Target, sporulation protein YqfC from Bacillota (the sequence may be one domain of it): MVGEKEGKRWQQVAADFFELPREIILDLPRLTLIGKMQCLLENHRGVIEYTSERVRIAVNDGEIVIRGESLVIRCLASEEISIDGTICSIHYEG

Starting binder, an antibody Fv with heavy chain (HC) and light chain (LC) variable domains: VH: QVQLVQSGAEVKKPGASVKVSCKASGYTSTSLLLHWVRQAPGQRLEWMGDIFINTGFPGYNQKFKGRVTITRDTSASTAYMELSSLRSEDTAVYYCARDGHAAFGSWGQGTLVTVSS VL: DIVMTQSPLSLPVTPGEPASISCRSRQSLLYLDGLNFVAWYLQKPGQSPQLLIYKASNRASGVPDRFSGSGSGTDFTLKISRVEAEDVGVYYCFQRDVQPNTFGGGTKLEIK

Every structure and outcome here is computed, not measured: predicted complexes were scored at their interfaces, and nobody knows whether any of these designs binds in reality. Binder residues always carry HC or LC, and residues without a chain label are the target's. Numbering runs sequentially along each chain.

The site combines strands (including I34, Q38, E49, Y50, R74 and E80) with loops at H44 to V47 and C75 to E79. It offers greasy patches at V47, L76 and A77, and charges at R45, R74, E79 and E80. In the starting model, HC F52 and HC F57 cover the V47 region, HC D99 hydrogen-bonds to S78, and the light chain works around R74, with LC D97 and LC D33 both forming salt bridges to it.

## Trial 1: HC F52H, LC Y31Q, LC Q99W

The mutations are F to H at HC position 52, Y to Q at LC position 31 and Q to W at LC position 99. HC F52 lies against H44, G46, V47 and L76. LC Y31 rests on R74, while LC Q99 only grazes I73, R74 and L76.

The variant comes out behind in the prediction, and the template stays as it was. Its new contacts are not modelled reliably. A likely cost is at HC 52, where histidine is smaller and more polar than phenylalanine and should cover V47 and L76 less well.

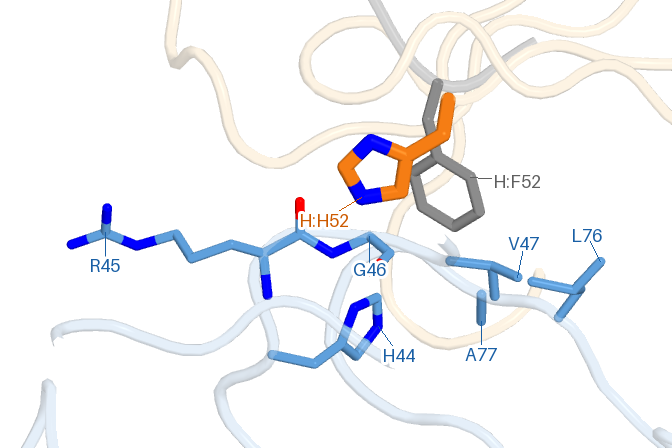
HC F52H near H44, V47 and L76, with the old side chain gray, the new one orange and the target blue; the variant is laid onto the earlier pose. Each close-up shows one of several predicted models, with close polar atoms joined by dashes; some don't hold up in repeat predictions, and the text doesn't count them.

## Trial 2: HC D99K, LC Y31H, LC L32F

Here D becomes K at HC position 99, Y becomes H at LC position 31 and L becomes F at LC position 32. HC D99 touches A77 and S78 and hydrogen-bonds to S78, although its negative charge sits near E79. LC Y31 rests on R74, and LC L32 on I34 and M37.

This combination is expected to reduce affinity, so the template is kept. The variant's own contacts are uncertain. Lysine might have suited E79, but it cannot replace aspartate as a hydrogen-bond acceptor, which may matter more.

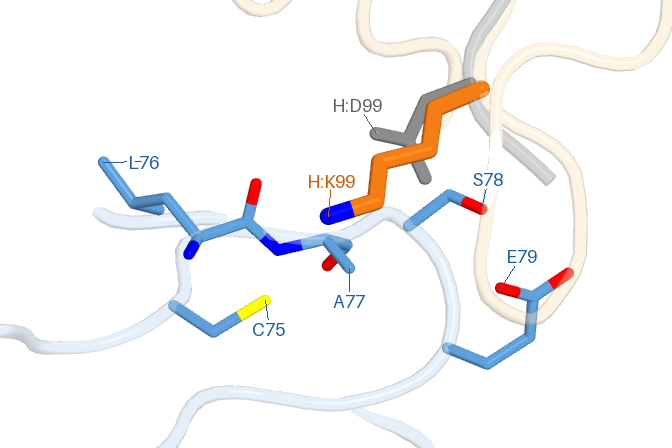
HC D99K beside A77, S78 and E79, with the variant laid onto the earlier pose.

## Trial 3: HC F57Y, LC Y31E, LC D97E

The mutations are F to Y at HC position 57, Y to E at LC position 31 and D to E at LC position 97. HC F57 packs against V47, E49 and Y50. Both light-chain residues meet R74, LC Y31 by packing and LC D97 through a salt bridge.

Predicted affinity decreases, and the template does not change. With no dependable contacts for the variant, the cause stays open. One possibility is that tyrosine's added hydroxyl is unwelcome beside V47.

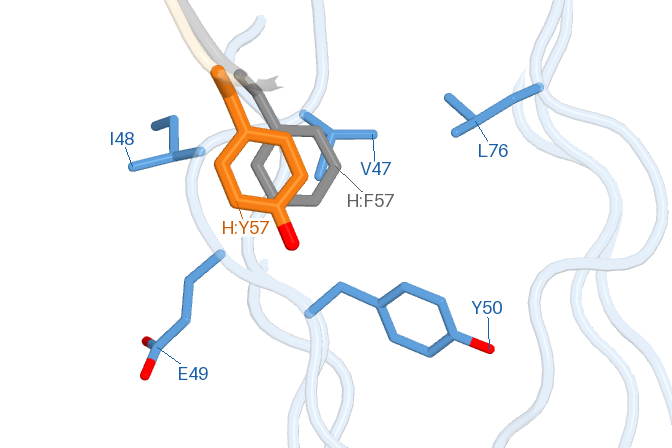
HC F57Y near V47, E49 and Y50, with the variant laid onto the earlier pose.

## Trial 4: HC G100K, LC Q99P

G changes to K at HC position 100, and Q to P at LC position 99. Neither old residue does much: HC G100 comes near E79, and LC Q99 lightly touches I73, R74 and L76.

The pair is predicted to boost binding, and both mutations enter the template. The modelled contacts hardly move, since HC K100 still only brushes E79 and LC P99 stays lightly against I73 and R74. A positive charge near E79 is a plausible help, but the two changes were not separated.

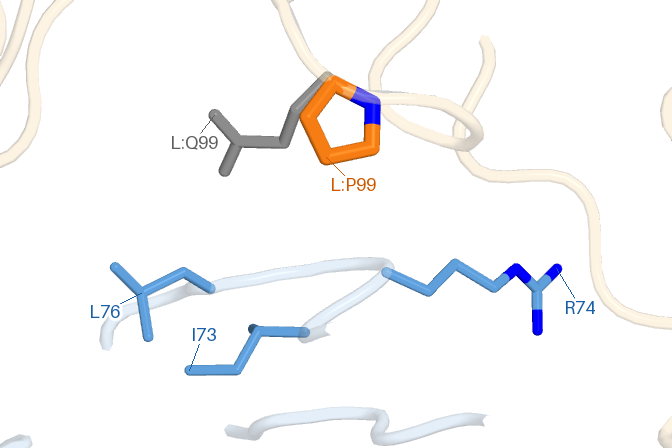
LC Q99P near I73, R74 and L76.

## Trial 5: HC L32P, HC A102V, LC L32I

The mutations are L to P at HC position 32, A to V at HC position 102 and L to I at LC position 32. HC L32 has no steady target contact, HC A102 lies lightly near C75, A77 and E79, and LC L32 packs against I34 and M37.

The variant falls far behind, leaving the template in place. Its contacts cannot be read with confidence. Proline is rigid and may disturb the loop around HC 32, though nothing here isolates that effect.

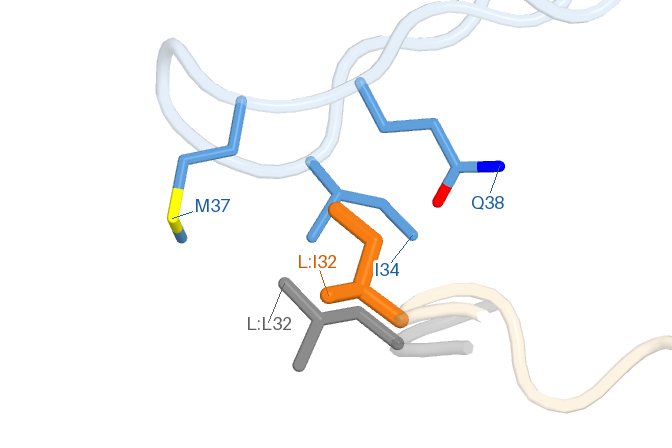
LC L32I near I34, M37 and Q38, with the variant laid onto the earlier pose.

## Trial 6: HC T55I, HC D99V, LC Y31S

T becomes I at HC position 55, D becomes V at HC position 99 and Y becomes S at LC position 31. HC T55 packs on G46 and V47 and hydrogen-bonds to the backbone of V47. HC D99 holds S78, and LC Y31 covers R74.

Predicted affinity drops sharply, and the template stands. The new interface is poorly defined, but isoleucine and valine have no polar side-chain groups, so the hydrogen bonds made by HC T55 and HC D99 side chains would be lost.

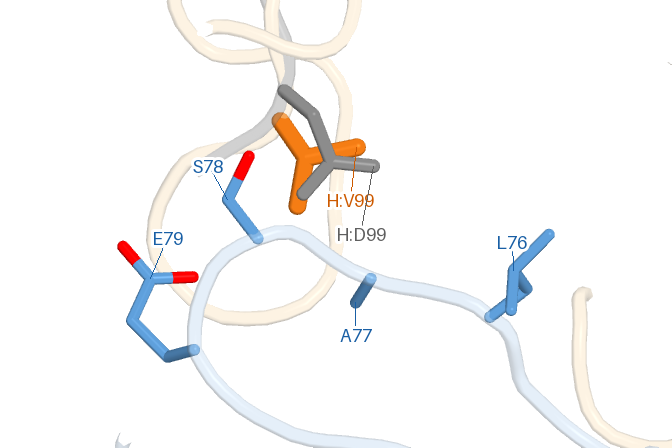
HC D99V near A77, S78 and E79, with the variant laid onto the earlier pose.

## Trial 7: HC F57W, LC L35S, LC F37Y

The mutations are F to W at HC position 57, L to S at LC position 35 and F to Y at LC position 37. In the template, HC F57 packs on V47, I48, E49 and Y50. LC L35 makes a backbone hydrogen bond to R74, and LC F37 rests on R74, C75, E80 and S82.

The result is much weaker predicted binding, and none of the three is kept. The model does not settle where the new side chains go. Tryptophan's extra bulk may be too much for the space HC F57 fills.

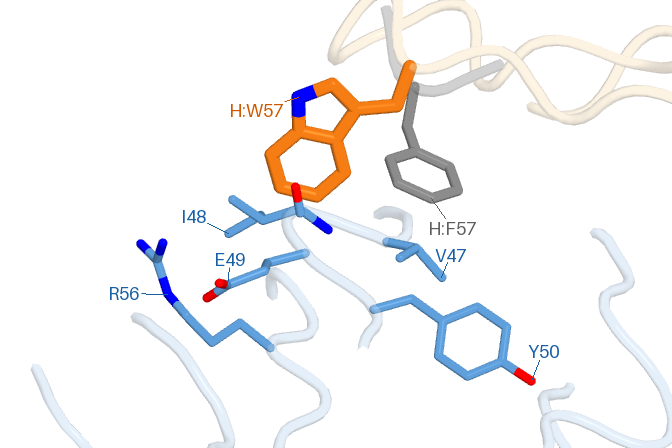
HC F57W near V47, I48, E49 and Y50, with the variant laid onto the earlier pose.

## Trial 8: HC D50S, HC F57M

Now D changes to S at HC position 50 and F to M at HC position 57. HC D50 barely reaches L76, whereas HC F57 covers V47, I48, E49 and Y50.

These mutations are expected to reduce affinity by a large margin, so the template carries on. The variant's contacts are unclear. Methionine is greasy but has no aromatic ring, which may be what this patch misses.

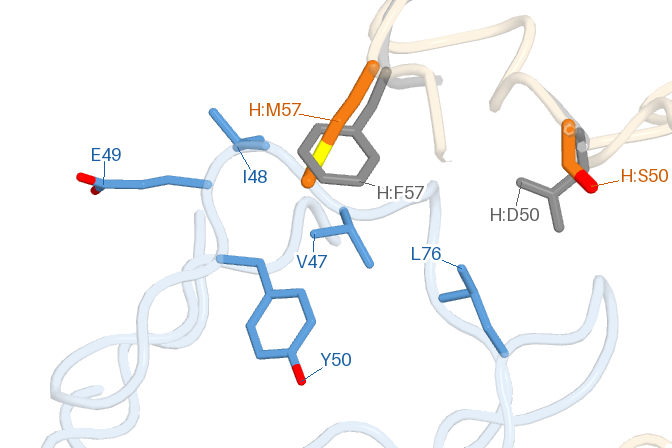
HC F57M and HC D50S near V47, E49, Y50 and L76.

## Trial 9: HC N54Q, HC T55Q, HC A102R

The mutations are N to Q at HC position 54, T to Q at HC position 55 and A to R at HC position 102. HC N54 hydrogen-bonds to the backbone of R45, HC T55 to that of V47, and HC A102 sits lightly near C75, A77 and E79.

The trio lands far behind the template, which is retained. Its pose is too uncertain to list new contacts. Glutamine is longer than asparagine or threonine, so the two hydrogen bonds to the loop may not survive.

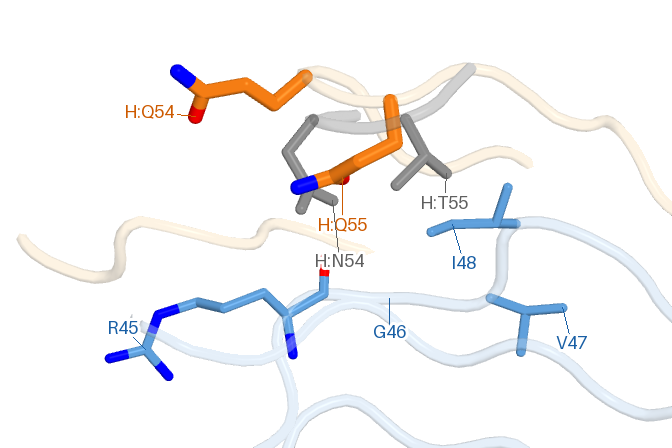
HC T55Q and HC N54Q near R45, G46 and V47, with the variant laid onto the earlier pose.

## Trial 10: HC L33W, LC L32K, LC D97M

L becomes W at HC position 33, L becomes K at LC position 32 and D becomes M at LC position 97. HC L33 packs on A77, LC L32 on I34 and M37, and LC D97 pairs with R74 in a salt bridge.

Binding is predicted to diminish greatly, and the template is unchanged. No trustworthy contacts emerge for the variant. Lysine would set a charge against greasy I34 and M37, a probable penalty.

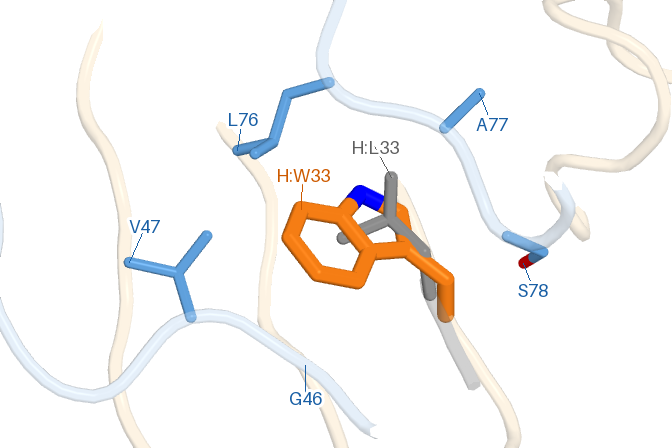
HC L33W near V47, L76, A77 and S78, with the variant laid onto the earlier pose.

## Trial 11: HC D50Y, LC F37Y, LC D97F

The mutations are D to Y at HC position 50, F to Y at LC position 37 and D to F at LC position 97. HC D50 barely touches L76, LC F37 lies over R74, C75, E80 and S82, and LC D97 forms its salt bridge with R74.

The variant comes out ahead in the prediction, and all three mutations join the template. HC Y50 now packs on L76, as does HC L33. LC Y37 keeps C75 and hydrogen-bonds to E80, while LC F97 packs on R74 and bonds to it through its backbone. The salt bridges to R74 from LC D97 and LC D33 are gone, so added aromatic contact probably compensates. Which mutation matters most is unresolved.

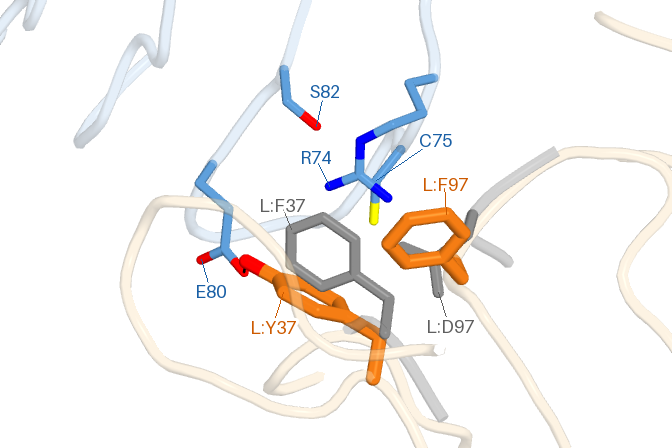
LC F37Y and LC D97F near R74, C75, E80 and S82.

## Trial 12: HC D99S, LC K55F, LC P99L

D changes to S at HC position 99, K to F at LC position 55 and P to L at LC position 99. HC D99 bonds to S78 and packs on A77, LC K55 forms a salt bridge with E80, and LC P99 packs on R74.

Predicted affinity falls steeply, and the template holds. The new contacts are not resolved. Phenylalanine is uncharged, so the salt bridge to E80 must go, a likely part of the loss.

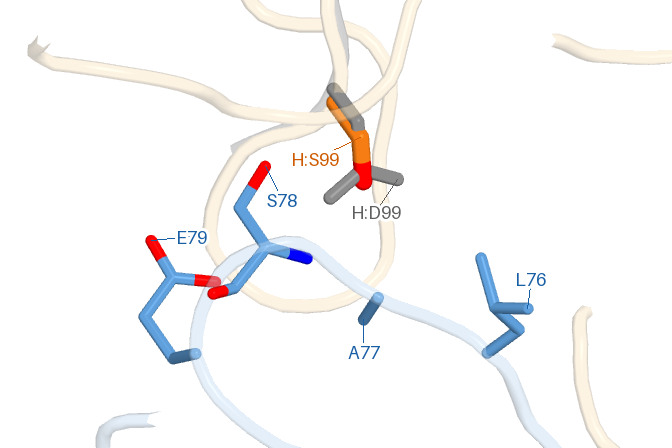
HC D99S near L76, A77, S78 and E79, with the variant laid onto the earlier pose.

## Trial 13: HC L33Y, HC H101F, LC L32S

The mutations are L to Y at HC position 33, H to F at HC position 101 and L to S at LC position 32. HC L33 packs on L76 and A77. HC H101 packs on E79 and bonds to it through its backbone, and LC L32 rests on I34 and Q38.

The prediction places this variant far behind, so the template remains. Yet HC Y33 keeps its contacts and adds S78 and a hydrogen bond to the backbone of L76, and HC F101 matches the old histidine. LC S32 hydrogen-bonds to Q38 but loses I34, and HC S31 loses R45. The lost greasy contact at I34 may contribute, though it hardly explains so large a drop.

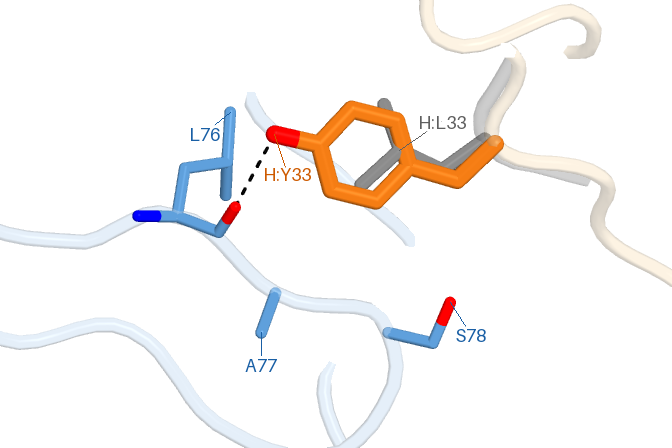
HC L33Y near L76, A77 and S78.

## Trial 14: HC Y50D, HC K100G, LC P99Q

Y becomes D at HC position 50, K becomes G at HC position 100 and P becomes Q at LC position 99, restoring the starting residue at each. HC Y50 packs on L76, HC K100 lightly touches S78 and E79, and LC P99 packs on R74.

The variant is predicted to bind far more weakly, and the template keeps its residues. None of the three restored side chains holds a steady target contact. HC L33 also loses L76, and HC D99 loses A77. Less greasy cover over L76 is a reasonable inference, but the trio was tested only together.

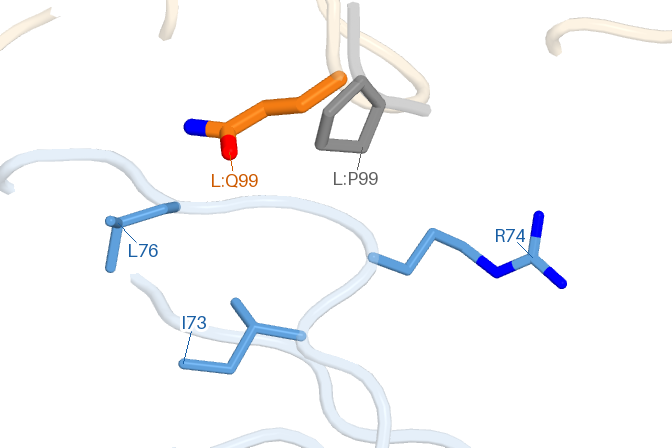
LC P99Q near I73, R74 and L76.

## Trial 15: HC F52S, HC F57T, LC P99Y

The mutations are F to S at HC position 52, F to T at HC position 57 and P to Y at LC position 99. HC F52 covers H44, G46, V47 and L76, HC F57 covers V47 through Y50, and LC P99 sits on R74.

A large loss of affinity is expected, and the template is not altered. The model gives no firm contacts for the variant. Two aromatic rings give way to small polar side chains, which likely exposes the greasy surface around V47.

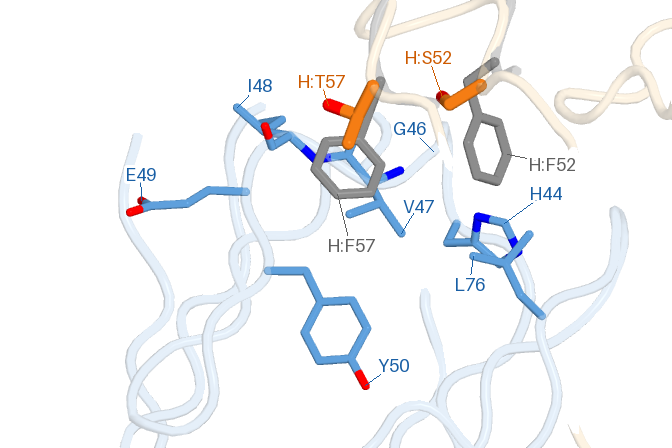
HC F57T and HC F52S near H44, V47, Y50 and L76, with the variant laid onto the earlier pose.

## Trial 16: HC S31T, HC L33G, LC L32P

S changes to T at HC position 31, L to G at HC position 33 and L to P at LC position 32. HC S31 packs on R45, HC L33 on L76 and A77, and LC L32 on I34 and Q38.

The variant ranks far below the template, which persists. The whole pose shifts. HC T31 gains H44 and S78, and HC R98 forms a salt bridge with E79, but HC D99 trades its S78 hydrogen bonds for one to the backbone of L76. HC G33 keeps only a backbone hydrogen bond to L76, and LC P32 touches M37. Glycine's missing side chain may help loosen the fit.

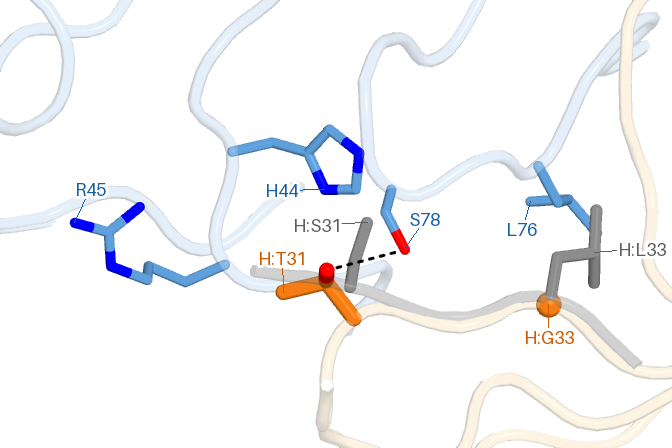
HC S31T and HC L33G near H44, R45, L76 and S78, with the old binder laid onto the new pose.

## Trial 17: HC F52Y, HC F57L, HC H101Y

The mutations are F to Y at HC position 52, F to L at HC position 57 and H to Y at HC position 101. HC F52 and HC F57 cover the patch from H44 to Y50 together with L76, and HC H101 packs on and bonds to E79.

Predicted affinity again decreases heavily, with the template untouched. HC Y52 keeps every old contact and adds a hydrogen bond to the backbone of A77, and HC Y101 behaves like histidine. HC L57, however, reaches only V47, and HC S31 lets go of R45. Leucine's smaller, non-aromatic side chain is the likeliest visible weakness.

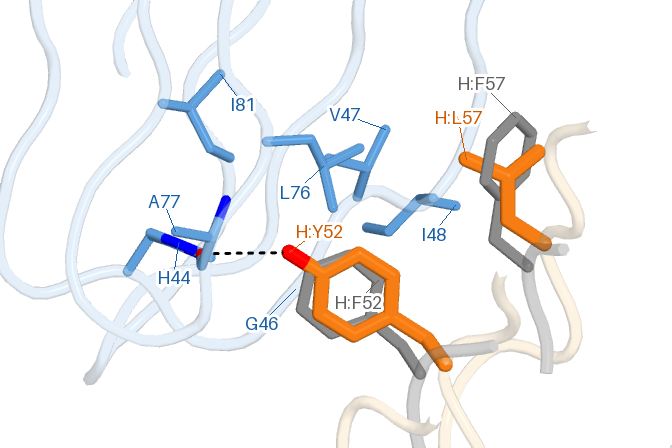
HC F52Y and HC F57L near H44, V47, I48, L76 and A77.

## Trial 18: LC Y31H, LC L32W, LC R96I

Y becomes H at LC position 31, L becomes W at LC position 32 and R becomes I at LC position 96. LC Y31 packs on R74 and S82, LC L32 on I34 and Q38, and LC R96 hydrogen-bonds to the backbone of L76.

The trio is predicted to enhance binding, and all three mutations are carried forward. LC W32 spreads over I34, Q38, C39 and L40, while LC H31 packs on C75 and hydrogen-bonds to S82. LC F97 moves from R74 to C75, LC P99 leaves R74, and LC I96 only grazes the target. Tryptophan's larger aromatic surface is a plausible gain, though the mutations were not tested singly.

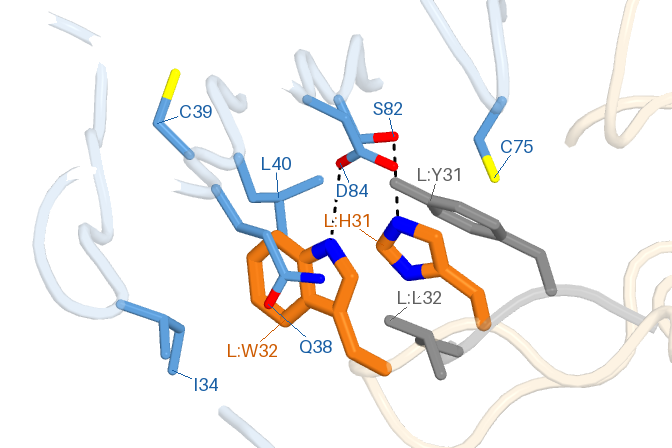
LC L32W and LC Y31H near I34, Q38, L40, C75 and S82.

## The final design and its lessons

The last template is the overall best, and its predicted affinity is far better than the starting design's: VH: QVQLVQSGAEVKKPGASVKVSCKASGYTSTSLLLHWVRQAPGQRLEWMGYIFINTGFPGYNQKFKGRVTITRDTSASTAYMELSSLRSEDTAVYYCARDKHAAFGSWGQGTLVTVSS VL: DIVMTQSPLSLPVTPGEPASISCRSRQSLLHWDGLNYVAWYLQKPGQSPQLLIYKASNRASGVPDRFSGSGSGTDFTLKISRVEAEDVGVYYCFQIFVPPNTFGGGTKLEIK

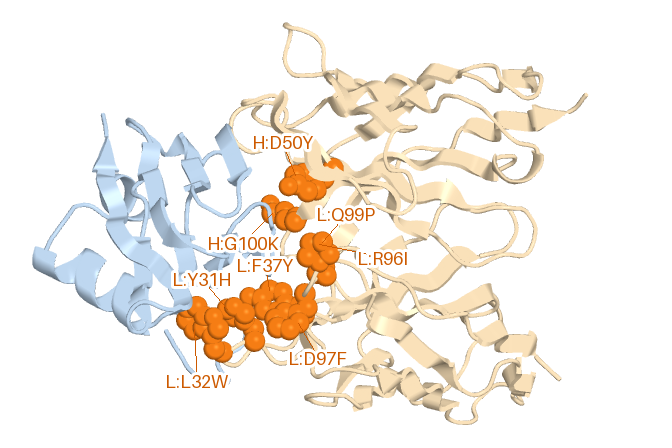
The whole final complex, with the target pale blue, the binder pale orange and the side chains that differ from the start shown as orange spheres.

The predictions favor a heavy chain that covers the V47 and L76 region with aromatic rings. Phenylalanine is favored at HC 52 and HC 57: every replacement tried there falls behind, always in company with other mutations. Tyrosine at HC 50 adds cover over L76, and leucine at HC 33 suits L76 and A77 better than the larger or smaller residues tried.

Beside these rings, the loops seem to want precise polar partners. Aspartate at HC 99 holds S78 despite its nearness to E79, and lysine, valine and serine all fare worse in their combinations. Asparagine at HC 54 and threonine at HC 55 bond to the loop backbone. Lysine is favored at HC 100, near E79, and at LC 55, where it pairs with E80.

On the light chain, the predictions favor broad aromatic contact: tryptophan at LC 32, tyrosine at LC 37 and phenylalanine at LC 97. A salt bridge to R74 from LC 97 appears dispensable. Histidine at LC 31 is less certain, since it appears in both a losing and a winning combination, as does tyrosine at LC 37. Proline at LC 99 outlasts every alternative tried against it, though its own contacts are slight.

What to avoid, on this evidence, is shrinking the heavy-chain aromatics, replacing HC D99, or putting small, polar or charged residues at LC 32. Because mutations arrived in groups, each of these lessons is a lead to test one change at a time.